User: The target is a DUF4476 domain-containing protein from an unclassified Paenibacillus, possibly just one domain of it: MQKSDWEQKMDMALIDVAAINSALESNLKMIQLKAMFKIVQSGLFNDKTIAVLQSMSKRFEKDKDQVMGVYMLGHFSLATLFEICNKKNSDSFKSVFDVLDEDTQRQVNILIKSKSLYQS

The starting design is a 92-residue minibinder: SDEEERKFIAPIVRYMLNVFDDFDKEAEQVSEKDPEALKKIVEKFFKKFEKREKDFGNEDAKELFQDALENMIEAMEELEKLIRKSNEKEKQ

Backbone model:
Amino acid sequence: MQKSDWEQKMDMALIDVAAINSALESNLKMIQLKAMFKIVQSGLFNDKTIAVLQSMSKRFEKDKDQVMGVYMLGHFSLATLFEICNKKNSDSFKSVFDVLDEDTQRQVNILIKSKSLYQS
Amino acid sequence: SDEEERKFIAPIVRYMLNVFDDFDKEAEQVSEKDPEALKKIVEKFFKKFEKREKDFGNEDAKELFQDALENMIEAMEELEKLIRKSNEKEKQ
């Protein structure tokens, strides 16, 4: 049986970069968040993935972007960028993180310092 | 404090994602011809998540958990809608 459009977007395997990028570009916060965790856990990403994460790192509208409490998709996207950054990619994280207000920077740092966050 | 927030954030997020994974696996096993079975799965995982809320004794952790629960319900309901639309297309 062929997977439908929803099954492709909801595919828990997320076995390649194309599936991961599709999940990040979905309109469902939980699918986007799951994709972010898979990126760190699997190491599967490309330049498009980084660009999408950087775009998502600006999502701090409580009505649209809340995951829980004060933590929004923007926080998790930045934490994900931090985890996958190397010398080539450090600007994608820093260009967004460095211009955030102090409270938002503190919140992102809480996620980054949560050692168990990305464990499965 | 920051240390207290760290104690609750990761466990709640991991639990939320794990419950969503379990929901997705169960939803994949449901007959595509029975959309009411999918609604029952949503209700099952809603009750499972809600029951876990009672295990947190900290009011701040409970509030975070309730926000996560609301996002889980929205995601499950959107999945149900997408599955229903996909099933209608396949019958054409």
């Amino acid at each position: 049986m062929q997977k439908s459009d929803w099954e492709q977007k909801m595919d828990m395997a997320l076995i390649d970069v194309a599936a991961i990028n599709s999940a990040l570009e979905s309109n469902l916060k939980m699918i986007q968040l799951k994709a972010m965790f898979k990126i760190v856990q699997s190491g599967l990403f490309n330049d498009k993935t980084i660009a999408v994460l950087q775009s998502m790192s600006k999502r701090f509208e409580k009505d649209k972007d809340q995951v829980m409490g004060v933590y929004m998709l923007g926080h998790f996207s930045l934490a994900t960028l931090f985890e996958i950054c190397n010398k080539k990619n450090s600007d994608s994280f820093k260009s967004v993180f460095d211009v955030l207000d102090e409270d938002t920077q503190r919140q992102v740092n809480i996620l980054i310092k949560s050692k168990s966050l990305y464990q499965s | 404090s920051d240390e207290e927030e760290r104690k609750f954030i990761a466990p709640i997020v991991r639990y939320m994602l794990n419950v969503f994974d379990d929901f997705d696996k169960e939803a994949e096993q449901v007959s595509e011809k029975d959309p009411e079975a999918l609604k029952k799965i949503v209700e099952k995982f809603f009750k499972k998540f809600e029951k876990r809320e009672k295990d947190f004794g900290n009011e701040d952790a409970k509030e975070l958990f309730q926000d996560a629960l609301e996002n889980m319900i929205e995601a499950m309901e959107e999945l149900e809608k997408l599955i229903r639309k996909s099933n209608e297309k396949e019958k054409q």

Where does it sit?

Expert: Binder helices 1 and 3 cover a largely hydrophobic target surface, including Trp6, Met30, Phe37, Met68 and Tyr71. All structures and binding outcomes here are computed predictions, with nothing measured experimentally. Mutations are in the binder, and the partners they touch belong to the target. Each variant is compared with the parent sequence, the best design so far.

User: Arg14 hydrogen-bonds to Ser116, while Asp67 touches Met68 and bonds to Gly69's backbone. Do serine in place of Arg14 and leucine in place of Asp67 weaken or strengthen binding?

Expert: They greatly weaken predicted binding, leaving no reliable pose. Lost hydrogen bonds could be responsible, at either position or both.

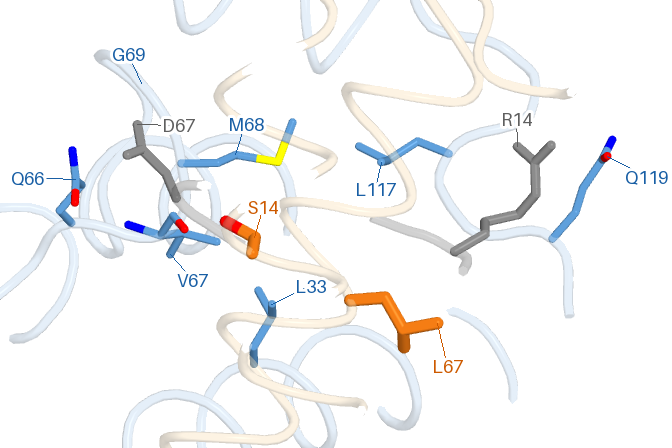
Leucine 67 and serine 14 laid onto the parent's pose near target Met68, Gly69 and Leu117, with old side chains gray, new ones orange and target residues blue. Throughout, dashed lines are the polar contacts of just the one model drawn; only those that persist from model to model count as bonds in the text.

User: Ser86 grazes Ser4 and Trp6, and Lys89 has no steady partner. With threonine in place of Ser86 and arginine in place of Lys89, does the binder attach better?

Expert: No, about as before in the prediction. Arg89 forms a salt bridge with Asp5, perhaps too exposed to matter, while binder Leu82 loses Trp6.

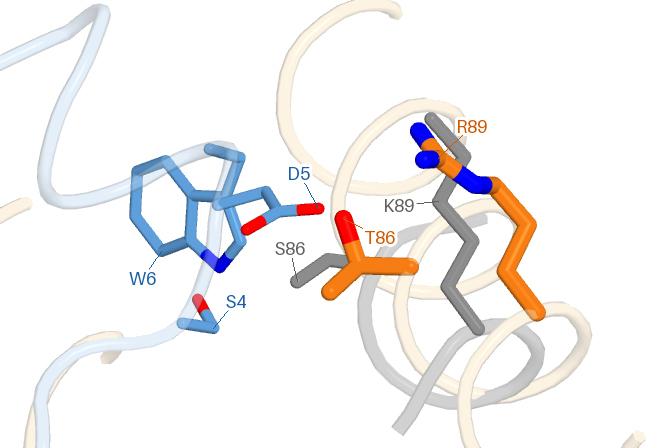
Threonine 86 and arginine 89 with target Ser4, Asp5 and Trp6.

User: Glu5 hydrogen-bonds to Tyr71, and Leu17 touches Leu33, Lys34 and Phe37. Judge leucine in place of Glu5 with isoleucine in place of Leu17: does binding drop?

Expert: No, predicted binding holds steady. Leu5 finds no lasting partner, and Ile17 keeps Lys34 and Phe37, suggesting that the Tyr71 bond is dispensable here.

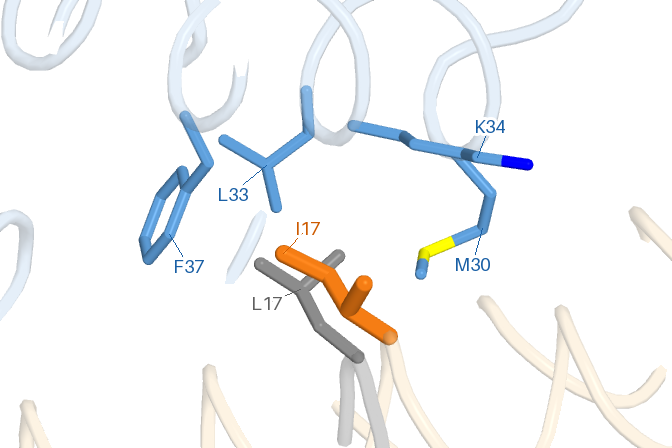
Isoleucine 17 with target Leu33, Lys34 and Phe37.

User: Asn71 hydrogen-bonds to Lys29 and the backbone of Gln66 and Val67. Summarise the consequence of lysine in place of Asn71, plus lysine in place of Arg14, Ser116's partner.

Expert: Reduced predicted binding. Lys71 bonds only to Gln66, and Lys14 reaches the backbone of Ser116 and Gln119 but loses Ser116's side chain. Either altered network could account for it.

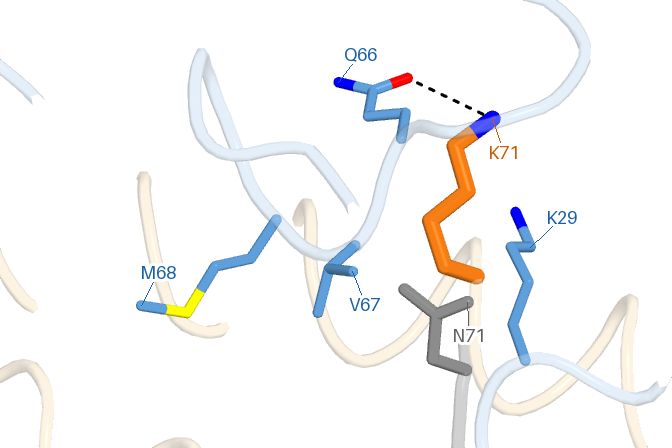
Lysine 71 with target Lys29, Gln66 and Val67.

User: Arg6 touches Ile110 and Lys113, and Met16 touches Met30. Do isoleucine in place of Arg6 and glutamine in place of Met16 weaken or strengthen binding?

Expert: Neither; it's predicted to be steady. Ile6 meets Ile110, Leu111 and Ser114, and Gln16 keeps Met30. Contacts lost elsewhere along helix 1 may offset any gain.

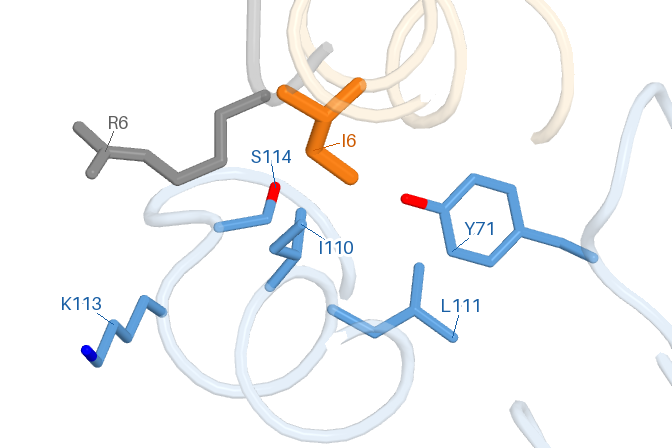
Isoleucine 6 with target Ile110, Leu111 and Ser114.

User: Phe20 rests on Met10, Met30 and Ile31, and Glu78 on Leu28. With tyrosine in place of each, does the binder attach better?

Expert: No, it's predicted to attach less well. Tyr78 keeps Leu28, but Tyr20 trades both methionines for Lys34. Its hydroxyl may suit that greasy patch poorly.

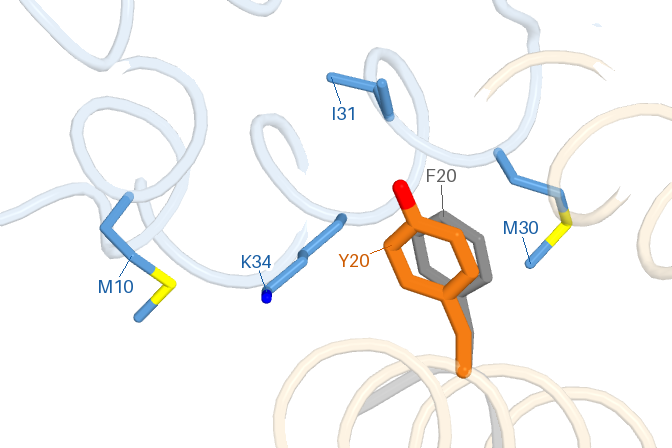
Tyrosine 20 with target Met10, Met30, Ile31 and Lys34.

User: Ile9 nestles against Met68, Tyr71 and Leu111, while Glu90 has no regular contact. Judge glutamate in place of Ile9 with tyrosine in place of Glu90: does binding drop?

Expert: Yes, predicted binding drops sharply, and no convincing pose remains. Burying a charge among hydrophobic residues at position 9 is the likelier cause.

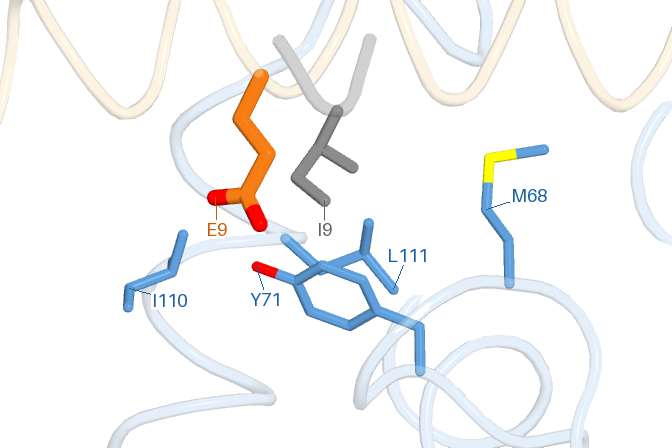
Glutamate 9 with target Met68, Tyr71 and Leu111.

User: Arg6 lies against Ile110 and Lys113, and Met72 against Met30. Summarise the consequence of alanine in place of Arg6 and leucine in place of Met72.

Expert: Enhanced predicted binding, so this becomes the parent sequence. Ala6 only brushes Ile110 and Ser114, and Leu72 only brushes Met30, so the contacts don't explain the gain.

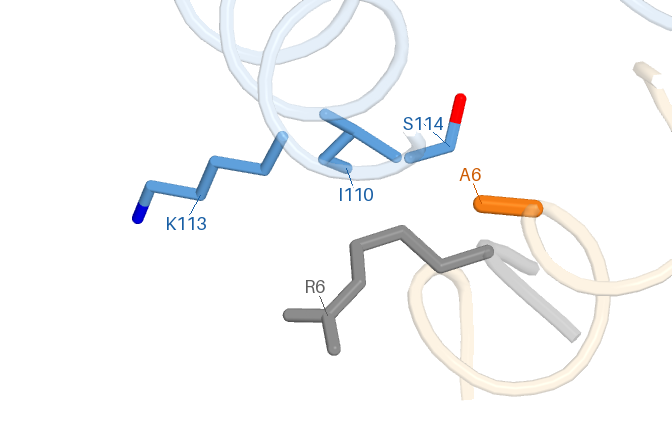
Alanine 6 with target Ile110, Lys113 and Ser114.

User: Ala10 touches Ser116, and Leu72 grazes Met30. Do glycine in place of Ala10 and isoleucine in place of Leu72 weaken or strengthen binding?

Expert: Neither, according to the prediction. Gly10 skims Ser116 and Leu117, and Ile72 skims Met30; such light contacts probably contribute little.

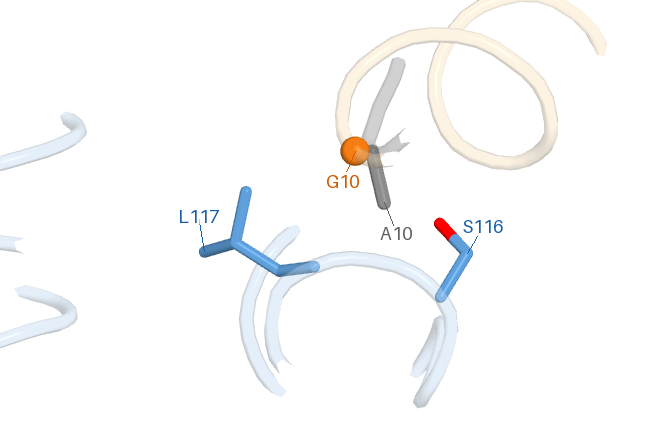
Glycine 10 with target Ser116 and Leu117.

User: Asp24 sits near the like-charged Asp11, and Leu82 grazes Trp6 and Leu28. With glutamate in place of Asp24 and isoleucine in place of Leu82, does the binder attach better?

Expert: Yes, it's predicted to attach better, and both mutations join the parent sequence. Ile82 makes similar light contacts, while the longer Glu24 reaches Lys34. Exchanging repulsion for a salt bridge plausibly helps.

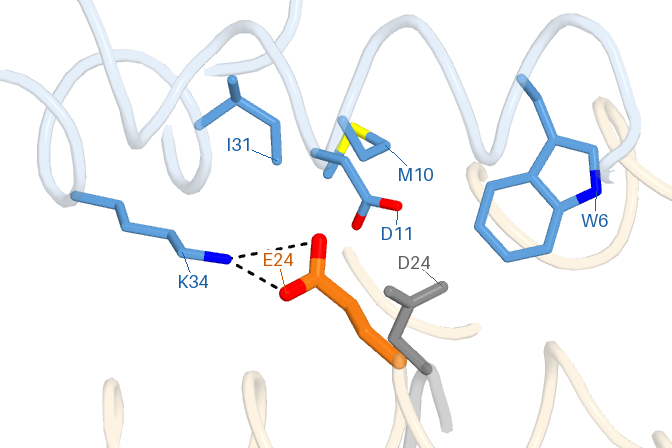
Glutamate 24 with target Asp11 and Lys34.

User: Ile9 now touches Met68, Tyr71 and Phe76, and Met16 touches Met30. Judge valine in place of Ile9 with glutamine in place of Met16: does binding drop?

Expert: No, predicted binding climbs, and both carry forward. Val9 keeps only Tyr71, while Gln16 retains Met30 and bonds to Val67's backbone. That bond, absent when glutamine accompanied Ile6, may depend on how the helix settles beside the smaller valine.

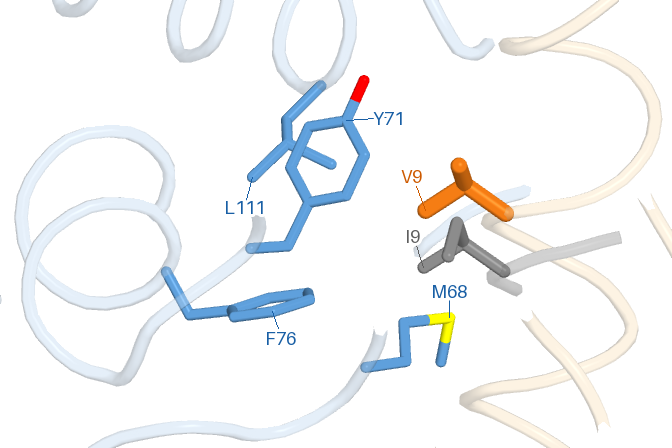
Valine 9 with target Met68, Tyr71 and Phe76.

User: Val13 contacts Phe37, Met68 and Phe76, and Ser86 brushes Trp6. Summarise the consequence of alanine in place of Val13 and lysine in place of Ser86.

Expert: Reduced predicted binding. Ala13 loses Phe37, and Lys86 has no steady partner. Alanine probably underfills this hydrophobic pocket.

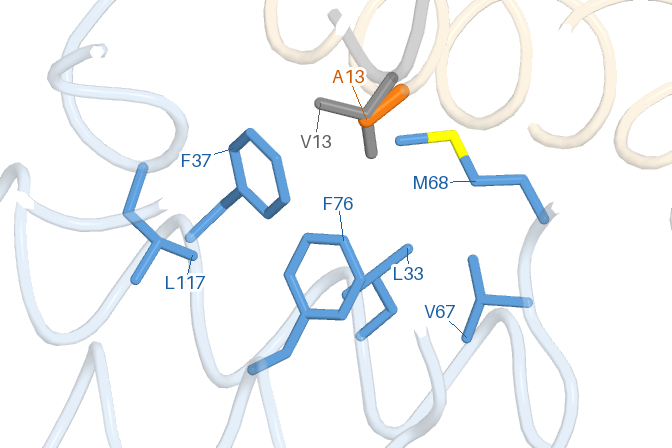
Alanine 13 with target Phe37, Met68 and Phe76.

User: Ile12 rests on Met68, and Asn71 now bonds to Lys29 and Gln66. Do aspartate in place of Ile12 and histidine in place of Asn71 weaken or strengthen binding?

Expert: They weaken predicted binding severely, and the pose becomes uncertain. A charge against Met68 or a bulky ring in asparagine's niche could each be disruptive.

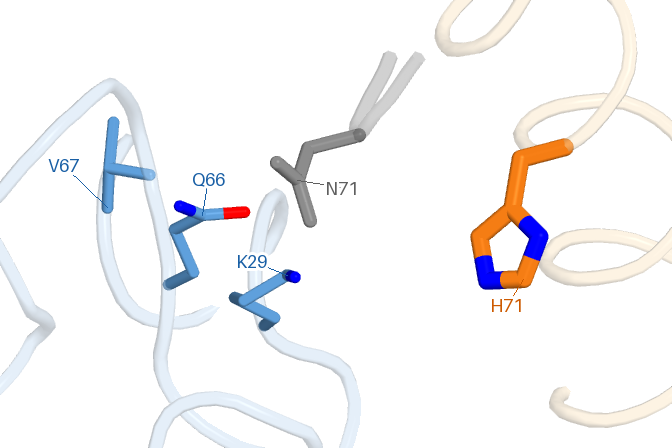
Histidine 71 laid onto the parent's pose near target Lys29, Gln66 and Val67.

User: Arg14 bonds to Ser116 and now touches Leu117 and Gln119; Ser86 grazes Trp6. With phenylalanine in place of Arg14 and arginine in place of Ser86, does the binder attach better?

Expert: No, it's predicted to attach far less well. Arg86 has no stable contact. Phe14 meets Phe37, Gln119 and Ser120, but its ring cannot replace the Ser116 hydrogen bonds, which likely matters.

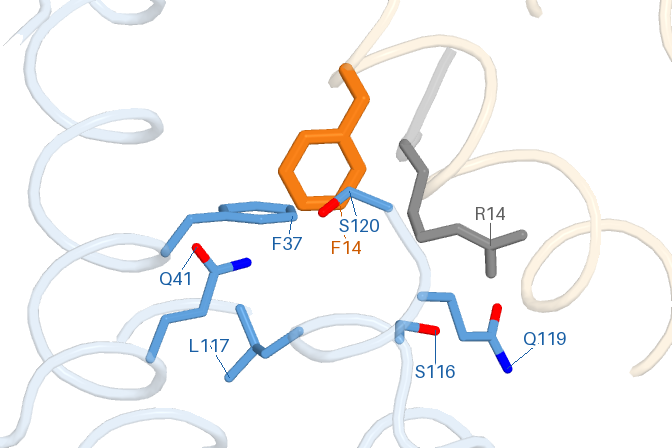
Phenylalanine 14 with target Phe37, Ser116, Gln119 and Ser120.

User: Arg14 holds Ser116, and Leu17 touches Met30, Leu33, Lys34 and Phe37. Judge glutamate in place of Arg14 with isoleucine in place of Leu17: does binding drop?

Expert: Yes, it drops in the prediction. Ile17 loses Met30, and Glu14 touches only Ser120. Since Ile17 was tolerated earlier, losing arginine is the stronger suspect.

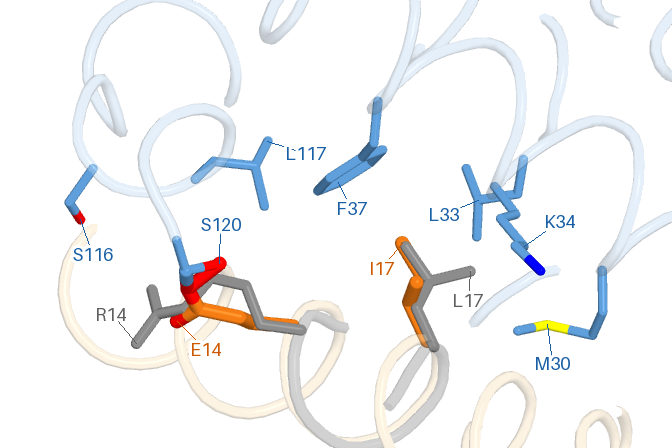
Glutamate 14 and isoleucine 17 with target Met30, Phe37, Ser116 and Ser120.

User: Glu28 touches Met12 and the like-charged Glu7, and Ser86 skims Trp6. Summarise the consequence of leucine in place of Glu28 and lysine in place of Ser86.

Expert: Essentially unaltered predicted binding. Leu28 meets Asp11, and Lys86 lies on Trp6, so the repulsion may have cost little. Tolerance of Lys86 here also points toward Ala13 as the cause of the earlier loss.

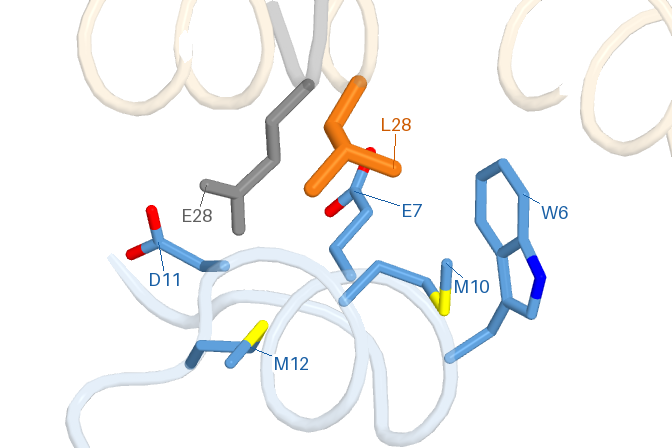
Leucine 28 with target Glu7, Asp11 and Met12.

User: Asp67 touches Met68 and bonds to Gly69's backbone, and Ser86 brushes Trp6. Do lysine in place of Asp67 and aspartate in place of Ser86 weaken or strengthen binding?

Expert: Neither; predicted binding is steady. Asp86 rests on Trp6, and Lys67 touches Met68 and Gly69 without the hydrogen bond. That bond seems optional, though binder Glu5 gains a possibly compensating salt bridge with Arg106.

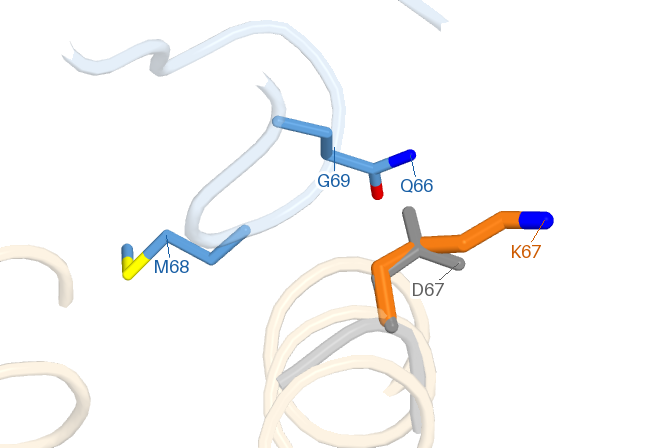
Lysine 67 with target Met68 and Gly69.

User: Which design is best overall?

Expert: The one carrying Ala6, Val9, Gln16, Glu24, Leu72 and Ile82, predicted to bind far better than the start, with a confident interface: SDEEEAKFVAPIVRYQLNVFDDFEKEAEQVSEKDPEALKKIVEKFFKKFEKREKDFGNEDAKELFQDALENLIEAMEELEKIIRKSNEKEKQ

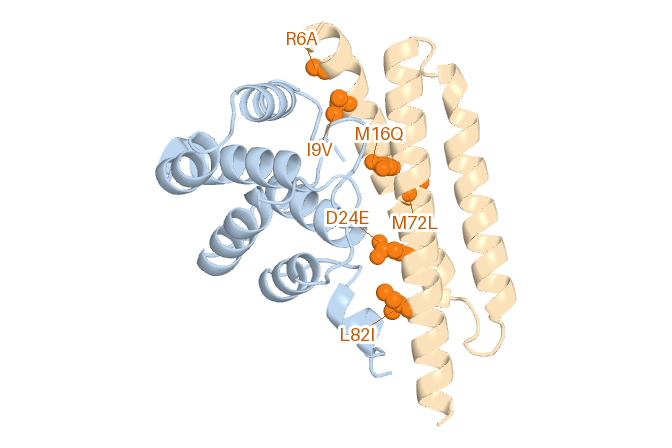
The final complex, with the target pale blue, the binder pale orange and side chains that differ from the start as orange spheres.

User: What does this target want from a binder?

Expert: The predictions favor a hydrophobic face on helix 1: binder Val9, Ile12 and Val13 against the target's Tyr71, Met68 and Phe76 patch, Leu17 against Phe37, and Phe20 against Met30 and Ile31. On helix 3, binder Leu79 and Ile83 cover target Trp6.

Around that core, they favor polar side chains with the right reach: Arg14 for target Ser116, Gln16 for Val67's backbone, Glu24 for Lys34, and Asn71 for Lys29 and Gln66. Binder position 86 appears permissive.

They argue against acidic residues at binder positions 9 and 12, shrinking Val13, adding a hydroxyl to Phe20, and replacing Arg14 or Asn71. Because mutations came in pairs, each single-position preference remains an inference.